# Side-chain swaps in a minibinder against Brassica BnaA07g12780D

The site on the Brassica protein BnaA07g12780D poses a problem of mixed chemistry. Charged side chains, exposed hydrocarbon and small residues that leave the backbone accessible all lie on one surface. A binder must cover the nonpolar parts while finding partners for any polar groups it shields from water. The structures and effects described here are computed predictions about the interface, not measurements.

Target sequence: MIPEVVTVDVSQAKTLLQSDHQYLDVRTEEEFRRGHCVAPKILNVPYMLNTPQGRVKNPNFLDQVSSLLSPTDYILVGCQSGARSLNATSELVAAGYKKVRNIGGGYLAWVDQSFPINKEQQQSTN

Starting 63-residue binder: NDEVLRLFLEYIEDMYEFLINAYKNIKKIKDPERRRRARRYYARQFIEIMKREFRNILKEIFQ

Computed backbone of the complex, before any changes:
């Protein structure tokens, strides 16, 4: 068996997102709100959730993704550094998503390349 | 500080989930050559992820 997950780097991801791929950001909602990649179609569905007892897998991950994306959609999955997105991509492949790929290096690599981001402004509550 | 500690704990928990998943996926591979390739693949991914997370934590310490 070859590895089930196809991984692209952030430069490849940027090109694909401008064409027909959607960005699935699997970081926590707080991480996403603080800053996320600029892409024409970007969604946030956390793979891990923060609880008072620690960080746990989102038990509703597949249900939430399936409500937003079809198994035939072209999807690039990204997280902070690649750990969560590799697992999330593998889970989606197992669930029948055939056009899903992992973004190696995640948001940190995207920022390192100085690619565009949307960033929360800490002071604004108006 | 609290932000550094939070990043470190989140990193540890994410990497634990990564390793569990890697173990499960490698165990499914019956062909010895494919299994060895999968082990090397996950080891490389682990190292690359670790480097990025460690650099991020260091930025928080020295920022």

The binder meets the target with two helices. Each step makes one or more swaps in the current lead, the best design so far, and is judged against it.

## 1. Glu17Asn and Glu53Thr

Predicted binding to the target after Glu17Asn and Glu53Thr is greatly improved, and this variant becomes the current lead. In the binder's first helix, Asn17 rests against target Met48, as the glutamate did. In the second, Glu53 hydrogen-bonded to target Ser81, whereas Thr53 gives up that bond and packs against Ser81, Gly105 and Leu108.

The binder also shifts, bringing its Tyr11 onto target Ser81 and Leu108 and its Glu10 into a salt bridge with target Arg34, while some other packing is lost. A small, uncharged side chain plausibly suits the Leu108 surface better than a carboxylate, although the two swaps are not tested separately.

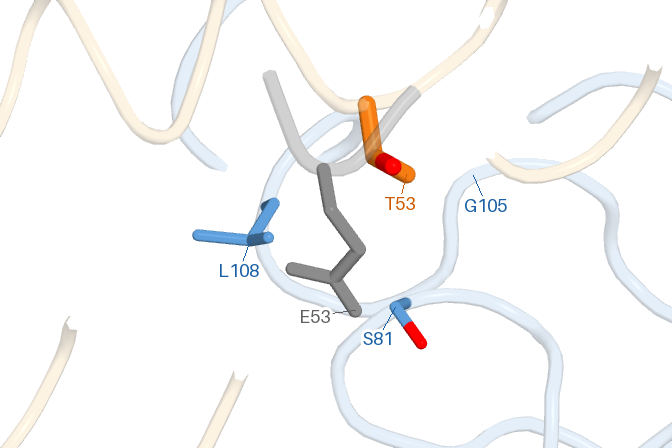
Glu53Thr beside target Ser81, Gly105 and Leu108, with the old binder laid onto the new pose, the old side chain gray, the new one orange and target residues blue. These views use one predicted model apiece and draw its polar contacts as dashes; the text counts only contacts that most of the models share.

## 2. Tyr42Met

The Tyr42Met variant is predicted to bind more tightly than the current lead, and it takes over. Tyr42, in the second helix, only grazed target Ile2, but methionine packs against it. A flexible, nonpolar chain may fit around the branched isoleucine more easily than a rigid ring. Nearby, binder Asn25 gains contact with Ile2, Tyr41 moves from Ile2 to target Glu4, and Arg37 forms a salt bridge with Glu4.

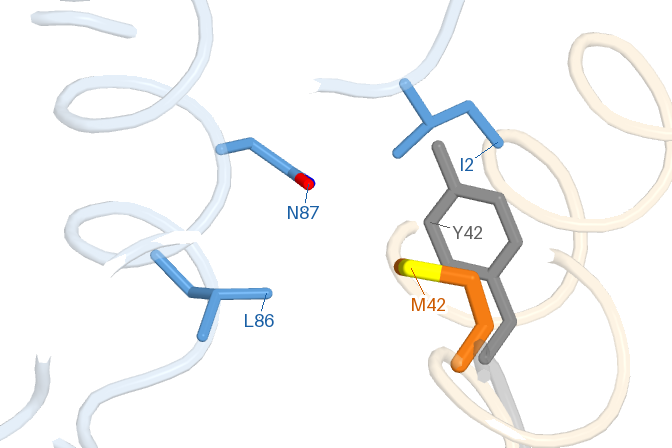
Tyr42Met with target Ile2, Leu86 and Asn87.

## 3. Phe18Gln, Ile29Met, Tyr41Arg and Glu60Lys

Grafting Phe18Gln, Ile29Met, Tyr41Arg and Glu60Lys onto the current lead sharply loosens its predicted grip, so none is kept. Phe18, in the first helix, covered target Ala83 and Leu86. Glutamine leaves Leu86, lies against Ala83 and Arg84, and hydrogen-bonds to Asn87. Loop residue 29 moves from target Ile2 to Met1. Arg41 loses the tyrosine's hydrogen bond to the target's Val5 backbone but bonds to the Ile2 backbone and pairs with Glu4, while Lys60 pairs with target Asp112.

The pose shifts, and binder Tyr11 leaves target Leu108. The new polar links apparently fail to repay the lost nonpolar packing, though no single swap can be blamed.

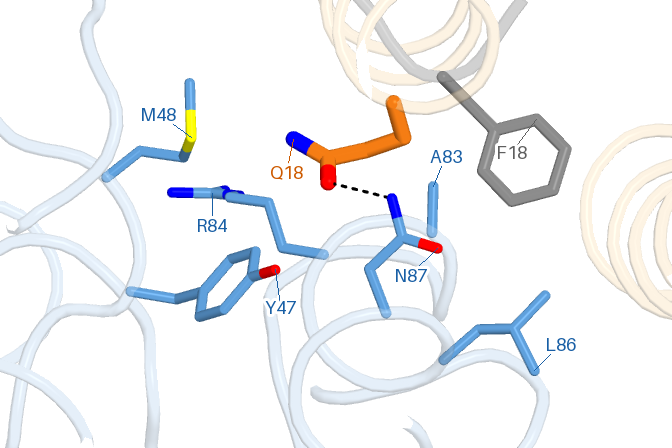
Phe18Gln with target Tyr47, Met48, Ala83, Arg84, Leu86 and Asn87.

## 4. Arg6Gln, Leu7Ile, Ile49Arg and Arg52Tyr

With Arg6Gln, Leu7Ile, Ile49Arg and Arg52Tyr, predicted binding falls steeply, and the lead stands. The variant cannot be placed reliably on the target, so only the old contacts are informative. Binder Arg6 lay against the like-charged target Arg34, and Leu7 was peripheral. In the second helix, Ile49 covered target Ser81, Gly82 and Ala83, and Arg52 lay over Gly104 and Gly105. Such glycine-rich surfaces bring the backbone close and may leave little room for a different shape.

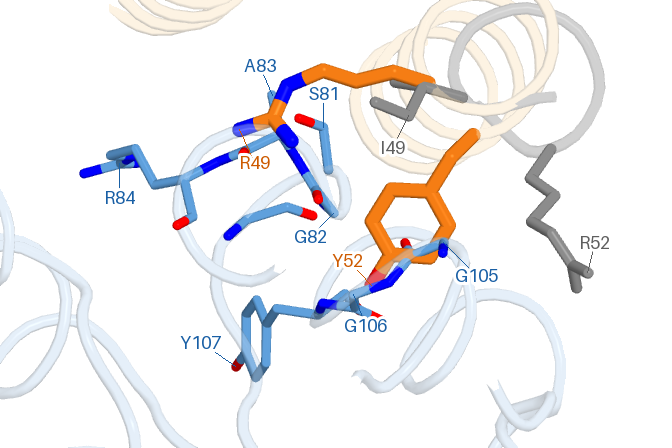
Arg52Tyr and Ile49Arg, laid onto the earlier pose, near target Gln80 to Arg84 and Gly105 to Tyr107.

## 5. Phe18Tyr

The Phe18Tyr variant is expected to bind far less tightly than the current lead and is dropped. It yields no dependable model of the complex. The swap adds only a hydroxyl to the ring that covered target Ala83 and Leu86. Burying a hydroxyl can be costly, but without a pose the cause remains unknown.

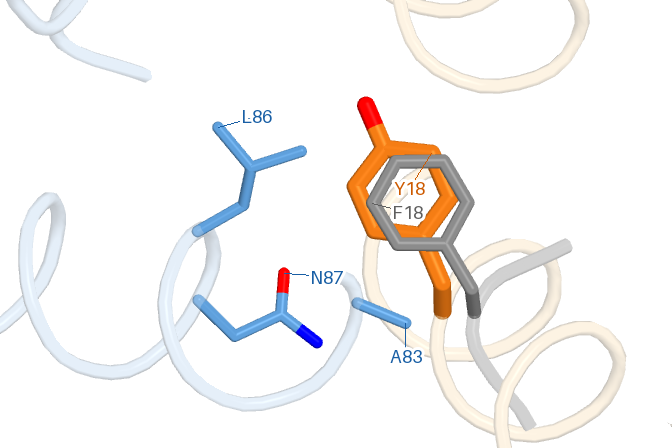
Phe18Tyr with target Ala83, Leu86 and Asn87.

## 6. Lys24Glu, Asn25Glu, Ala43Gly and Asn56Ile

Adding Lys24Glu, Asn25Glu, Ala43Gly and Asn56Ile improves the predicted grip, and all four pass into the new lead. Binder positions 24 and 43 make no lasting contact before or after, and Glu25 packs against target Ile2 as the asparagine did. In the second helix, Ile56 retains the contacts with target Leu108 and Asp112 and adds Ala109, while neighboring Ile57 also reaches Leu108.

Fuller nonpolar cover of this target helix is a plausible explanation, though Asn56Ile is not isolated. The gain comes despite binder Glu10 losing its salt bridge to target Arg55.

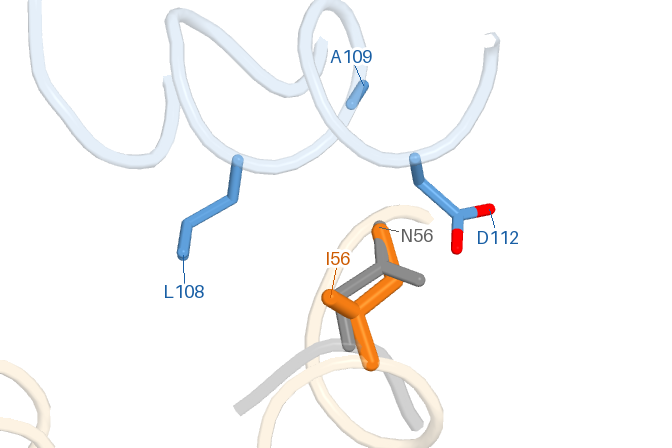
Asn56Ile with target Leu108, Ala109 and Asp112.

## 7. Leu7Ser

Binding after Leu7Ser appears unchanged in the prediction, and the lead keeps leucine. This first-helix residue only brushed target Gln80 and Leu108, and serine makes no stable contact. There was probably little packing to lose.

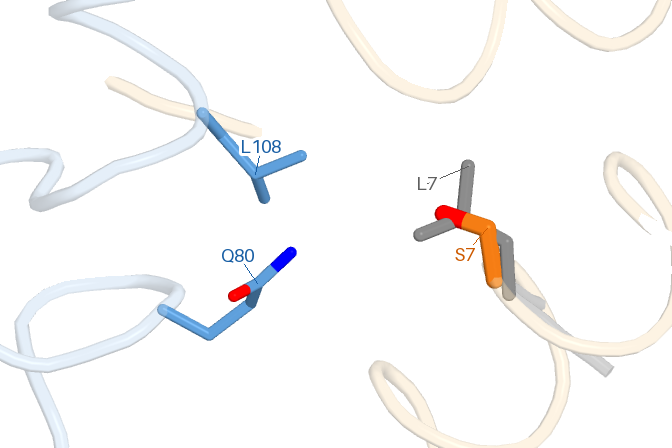
Leu7Ser with target Gln80 and Leu108.

## 8. Glu13Gln

The modelled Glu13Gln complex is about as tight as that of the current lead, which stays in place. Glu13, in the first helix, packed against target Arg55 and hydrogen-bonded to its backbone. Glutamine keeps only the packing, suggesting that neither the bond nor the charge contributes much.

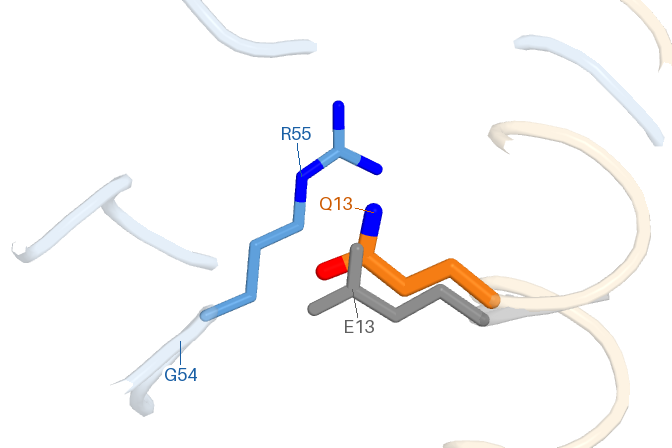
Glu13Gln with target Gly54 and Arg55.

## 9. Met15Gln, Asn17Asp, Arg37Glu and Ala38Ile

Introducing Met15Gln, Asn17Asp, Arg37Glu and Ala38Ile greatly weakens the predicted grip, and the set is discarded. Three formerly marginal positions gain contacts: Gln15 hydrogen-bonds to target Ser81, Asp17 pairs with Arg55 and packs against Met48 and Arg84, and Ile38 packs against Ile2.

However, reversing the charge at binder position 37 removes the salt bridge to target Glu4. Binder Asp14 also loses its bridge to target Arg55, and Ile29 leaves Ile2. The added acids may disturb the existing charge pairing, but their effects cannot be separated from the rest.

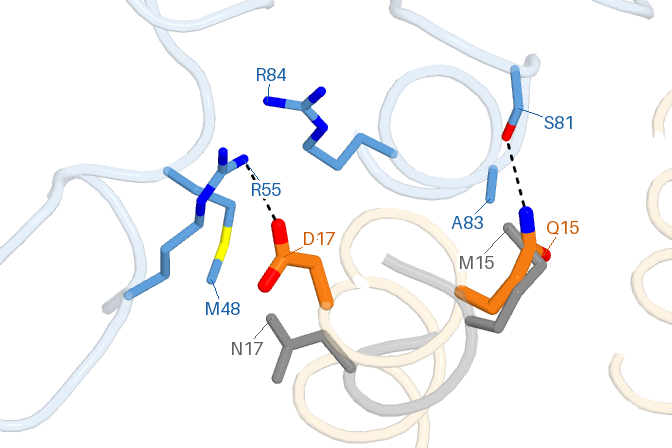
Asn17Asp and Met15Gln with target Met48, Arg55, Ser81, Ala83 and Arg84.

## 10. Glu10Ser and Lys59Asp

Computed binding after Glu10Ser and Lys59Asp is much reduced, so the lead is retained. Each swap removes a salt bridge, one from each helix. Binder Glu10 paired with target Arg34, despite lying near the like-charged Glu31, and serine hardly reaches the target. Binder Lys59 paired with target Asp112, which an aspartate would tend to repel. Either loss, or both, could explain the result.

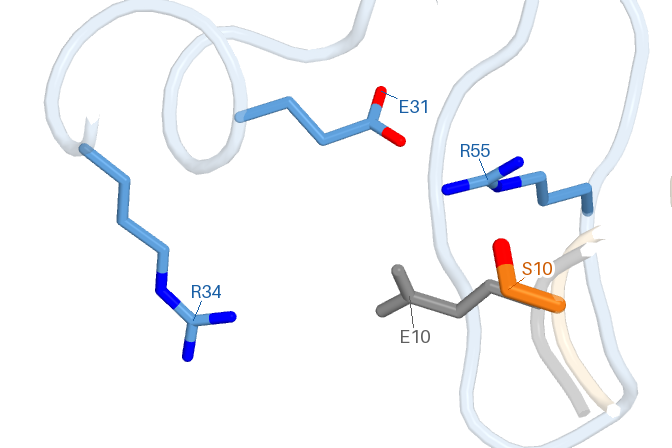
Glu10Ser with target Glu31, Arg34 and Arg55.

## 11. Arg6Ala, Asp14Val, Met15Phe and Ile29Thr

The variant carrying Arg6Ala, Asp14Val, Met15Phe and Ile29Thr is predicted to bind far less tightly and is set aside. No reliable pose emerges. In the lead, Asp14 of the first helix bridges target Arg55 and Arg84, which valine cannot do. The other swaps shorten binder Arg6 beside target Arg34, put a ring near Ser81 and Ala83, and make the contact with Ile2 more polar. The lost carboxylate is one suspect among several.

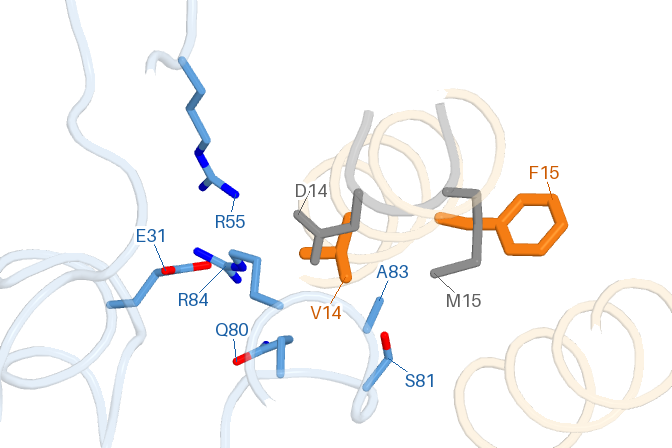
Asp14Val and Met15Phe with target Glu31, Arg55, Gln80, Ser81, Ala83 and Arg84.

## 12. Asp14Leu and Ile49Thr

Grafting on Asp14Leu and Ile49Thr severely loosens the predicted grip, and neither is adopted. The binder again finds no well-defined position. Leucine offers no charge to target Arg55 and Arg84, while threonine puts a smaller, more polar group where Ile49 covered target Gly82 and Ala83. Both changes could contribute.

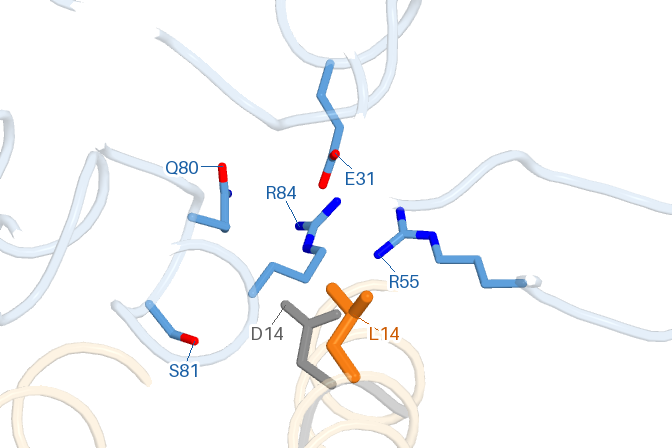
Asp14Leu, laid onto the earlier pose, with target Glu31, Arg55, Gln80, Ser81 and Arg84.

## 13. Asp14Ala and Arg34Gly

Predicted binding after Asp14Ala and Arg34Gly drops sharply, with no trustworthy pose, and the lead is unchanged. The binder's own Arg34 packed against target Met1, and glycine removes that side chain and may destabilize the second helix. Alanine is too small to crowd the target, so the feature shared with Val14 and Leu14 is the missing negative charge. This points to the aspartate's salt bridges, although position 14 never changes alone.

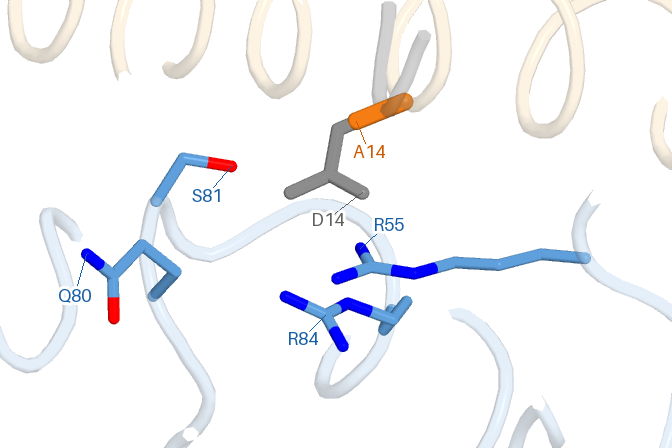
Asp14Ala, laid onto the earlier pose, with target Arg55, Gln80, Ser81 and Arg84.

## 14. Ile49Arg

The Ile49Arg variant is computed to bind much less tightly than the current lead and is not carried forward. It too lacks a dependable pose. Isoleucine sat directly on target Gly82 and Ala83, where a long, charged side chain probably finds neither room nor an acidic partner. This swap alone could account for the result of step 4.

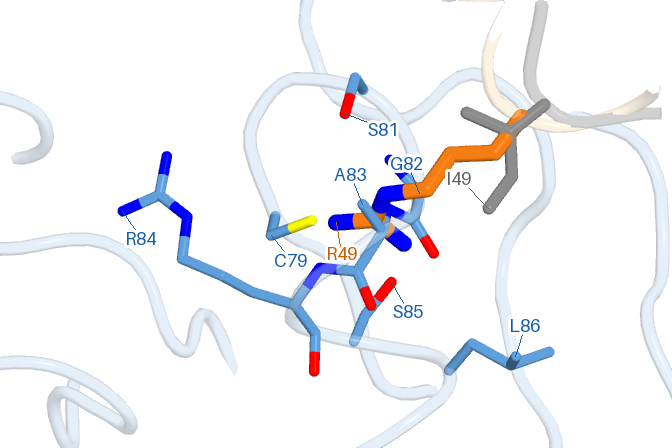
Ile49Arg, laid onto the earlier pose, with target Cys79 and Ser81 to Leu86.

## 15. Arg34Ala and Ala38Ser

Placing Arg34Ala and Ala38Ser in the current lead leaves its predicted grip about the same, and the lead stays. In the second helix, Ala34 keeps only a faint contact with target Met1, while Ser38 packs against Ile2 and hydrogen-bonds to its backbone. Binder Ile29 moves from Ile2 to Met1, and Arg37 loses its bridge to target Glu4.

Gains and losses may cancel. The arginine at binder position 34 seems dispensable, which strengthens the suspicion on Asp14Ala in step 13.

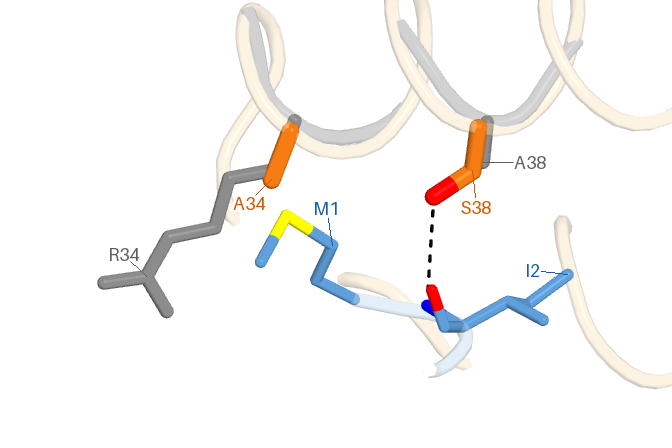
Ala38Ser and Arg34Ala with target Met1 and Ile2.

## 16. Glu13Ile

Modelled binding after Glu13Ile is essentially unchanged, and the swap is not kept. Isoleucine loses both the packing and the backbone hydrogen bond with target Arg55. Elsewhere, the binder's own Arg55 pairs with target Asp112. Together with step 8, this suggests that position 13 carries little of the interface.

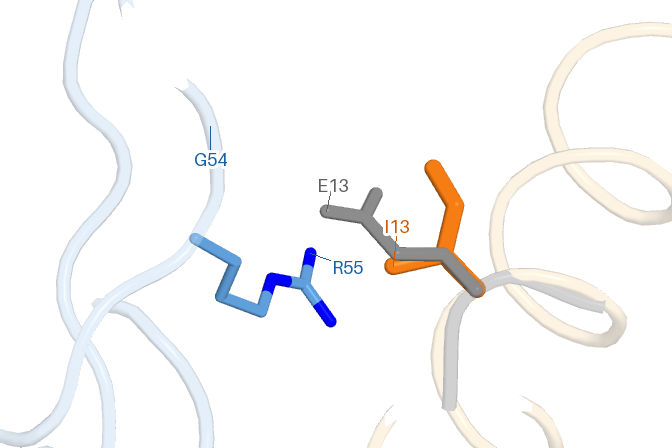
Glu13Ile with target Gly54 and Arg55.

## 17. Phe18Tyr

The Phe18Tyr variant is predicted to bind about as tightly as the current lead, which retains phenylalanine. The ring still covers target Ala83 and Leu86, though it loses contact with Asn87. Binder Asp14 gains a hydrogen bond to target Ser81, and Ile29 leaves Ile2.

The same swap was heavily penalized in step 5, so the hydroxyl is not inherently incompatible. The swaps from step 6 may make the complex more tolerant, or the earlier result may reflect uncertainty in the prediction.

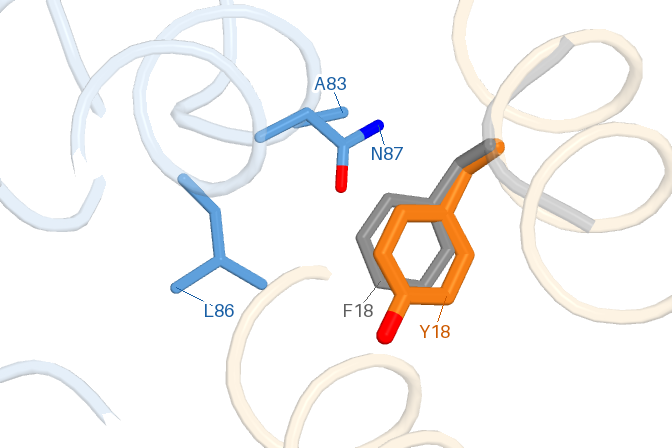
Phe18Tyr with target Ala83, Leu86 and Asn87.

## 18. Arg6Glu, Met15Tyr, Arg37Lys and Lys59Asp

Combining Arg6Glu, Met15Tyr, Arg37Lys and Lys59Asp greatly loosens the predicted grip, and the lead holds. Glu6 might be expected to attract target Arg34, but it forms no lasting contact and the old packing is lost. Tyr15 gives up the methionine's slight contact with target Ser81 and Ala83. Lys37 scarcely reaches target Glu4, and Asp59 loses the bridge to Asp112. Lys59Asp also appeared in step 10, making it a likely but unproven contributor.

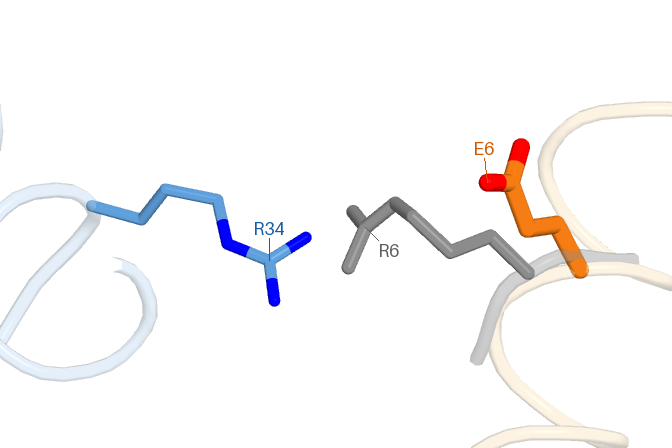
Arg6Glu with target Arg34.

## 19. Leu7Met

Predicted binding after Leu7Met is about the same, so leucine remains. Methionine only skims target Leu108 and no longer reaches Gln80. As with serine, the result is consistent with a position at the edge of the interface.

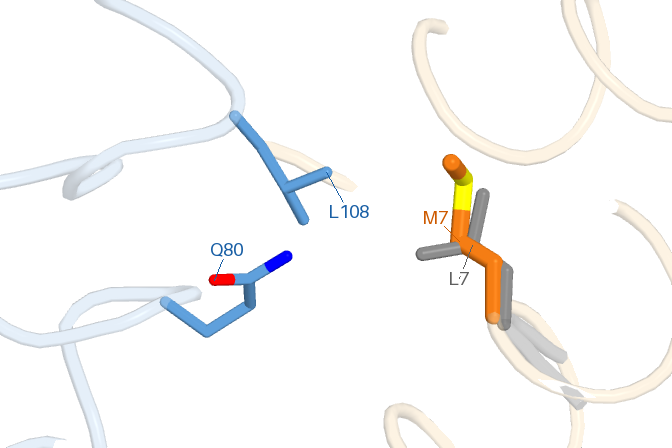
Leu7Met with target Gln80 and Leu108.

## What the predictions favor

The best design is the lead from step 6, carrying Glu17Asn, Lys24Glu, Asn25Glu, Tyr42Met, Ala43Gly, Glu53Thr and Asn56Ile. Its interface is modelled with confidence, and it is predicted to bind far better than the starting binder.

Final sequence: NDEVLRLFLEYIEDMYNFLINAYEEIKKIKDPERRRRARRYMGRQFIEIMKRTFRIILKEIFQ

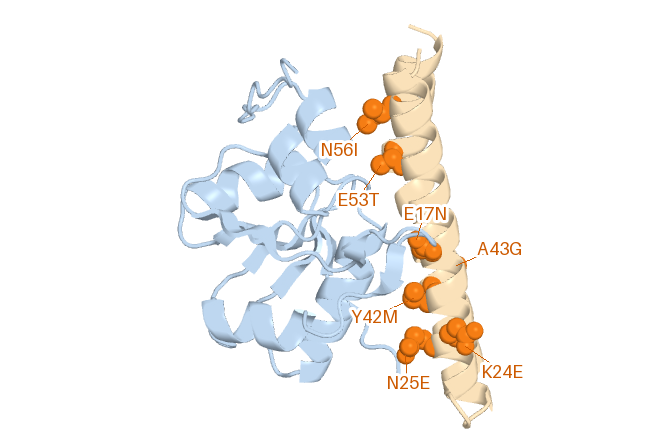
The final complex, with the target pale blue, the binder pale orange and side chains that differ from the start shown as orange spheres.

The predictions favor close, uncharged packing on three parts of the target. Gly82, Ala83 and Leu86 are covered by binder Ile49 and an aromatic ring at position 18, with phenylalanine the safer choice. The surface around Leu108 takes binder Tyr11, a small Thr53 and the nonpolar Ile56 and Ile57. Target Ile2 suits the flexible Met42, the only improvement traced to a single swap.

Around these patches, the models favor complementary charges: binder Asp14 for target Arg55 and Arg84, Glu10 for target Arg34, and Lys59 for target Asp112. This evidence comes from combined swaps and is strongest for Asp14. Binder positions 7, 13 and probably 34 allow more freedom.

The changes to avoid are arginine at binder position 49 and, less certainly, loss of the acid at 14, an acid at 59, or trading the ring at 18 for a polar chain. Extra hydrogen bonds and salt bridges bring no predicted benefit in the variants where they displace established packing and charge pairs.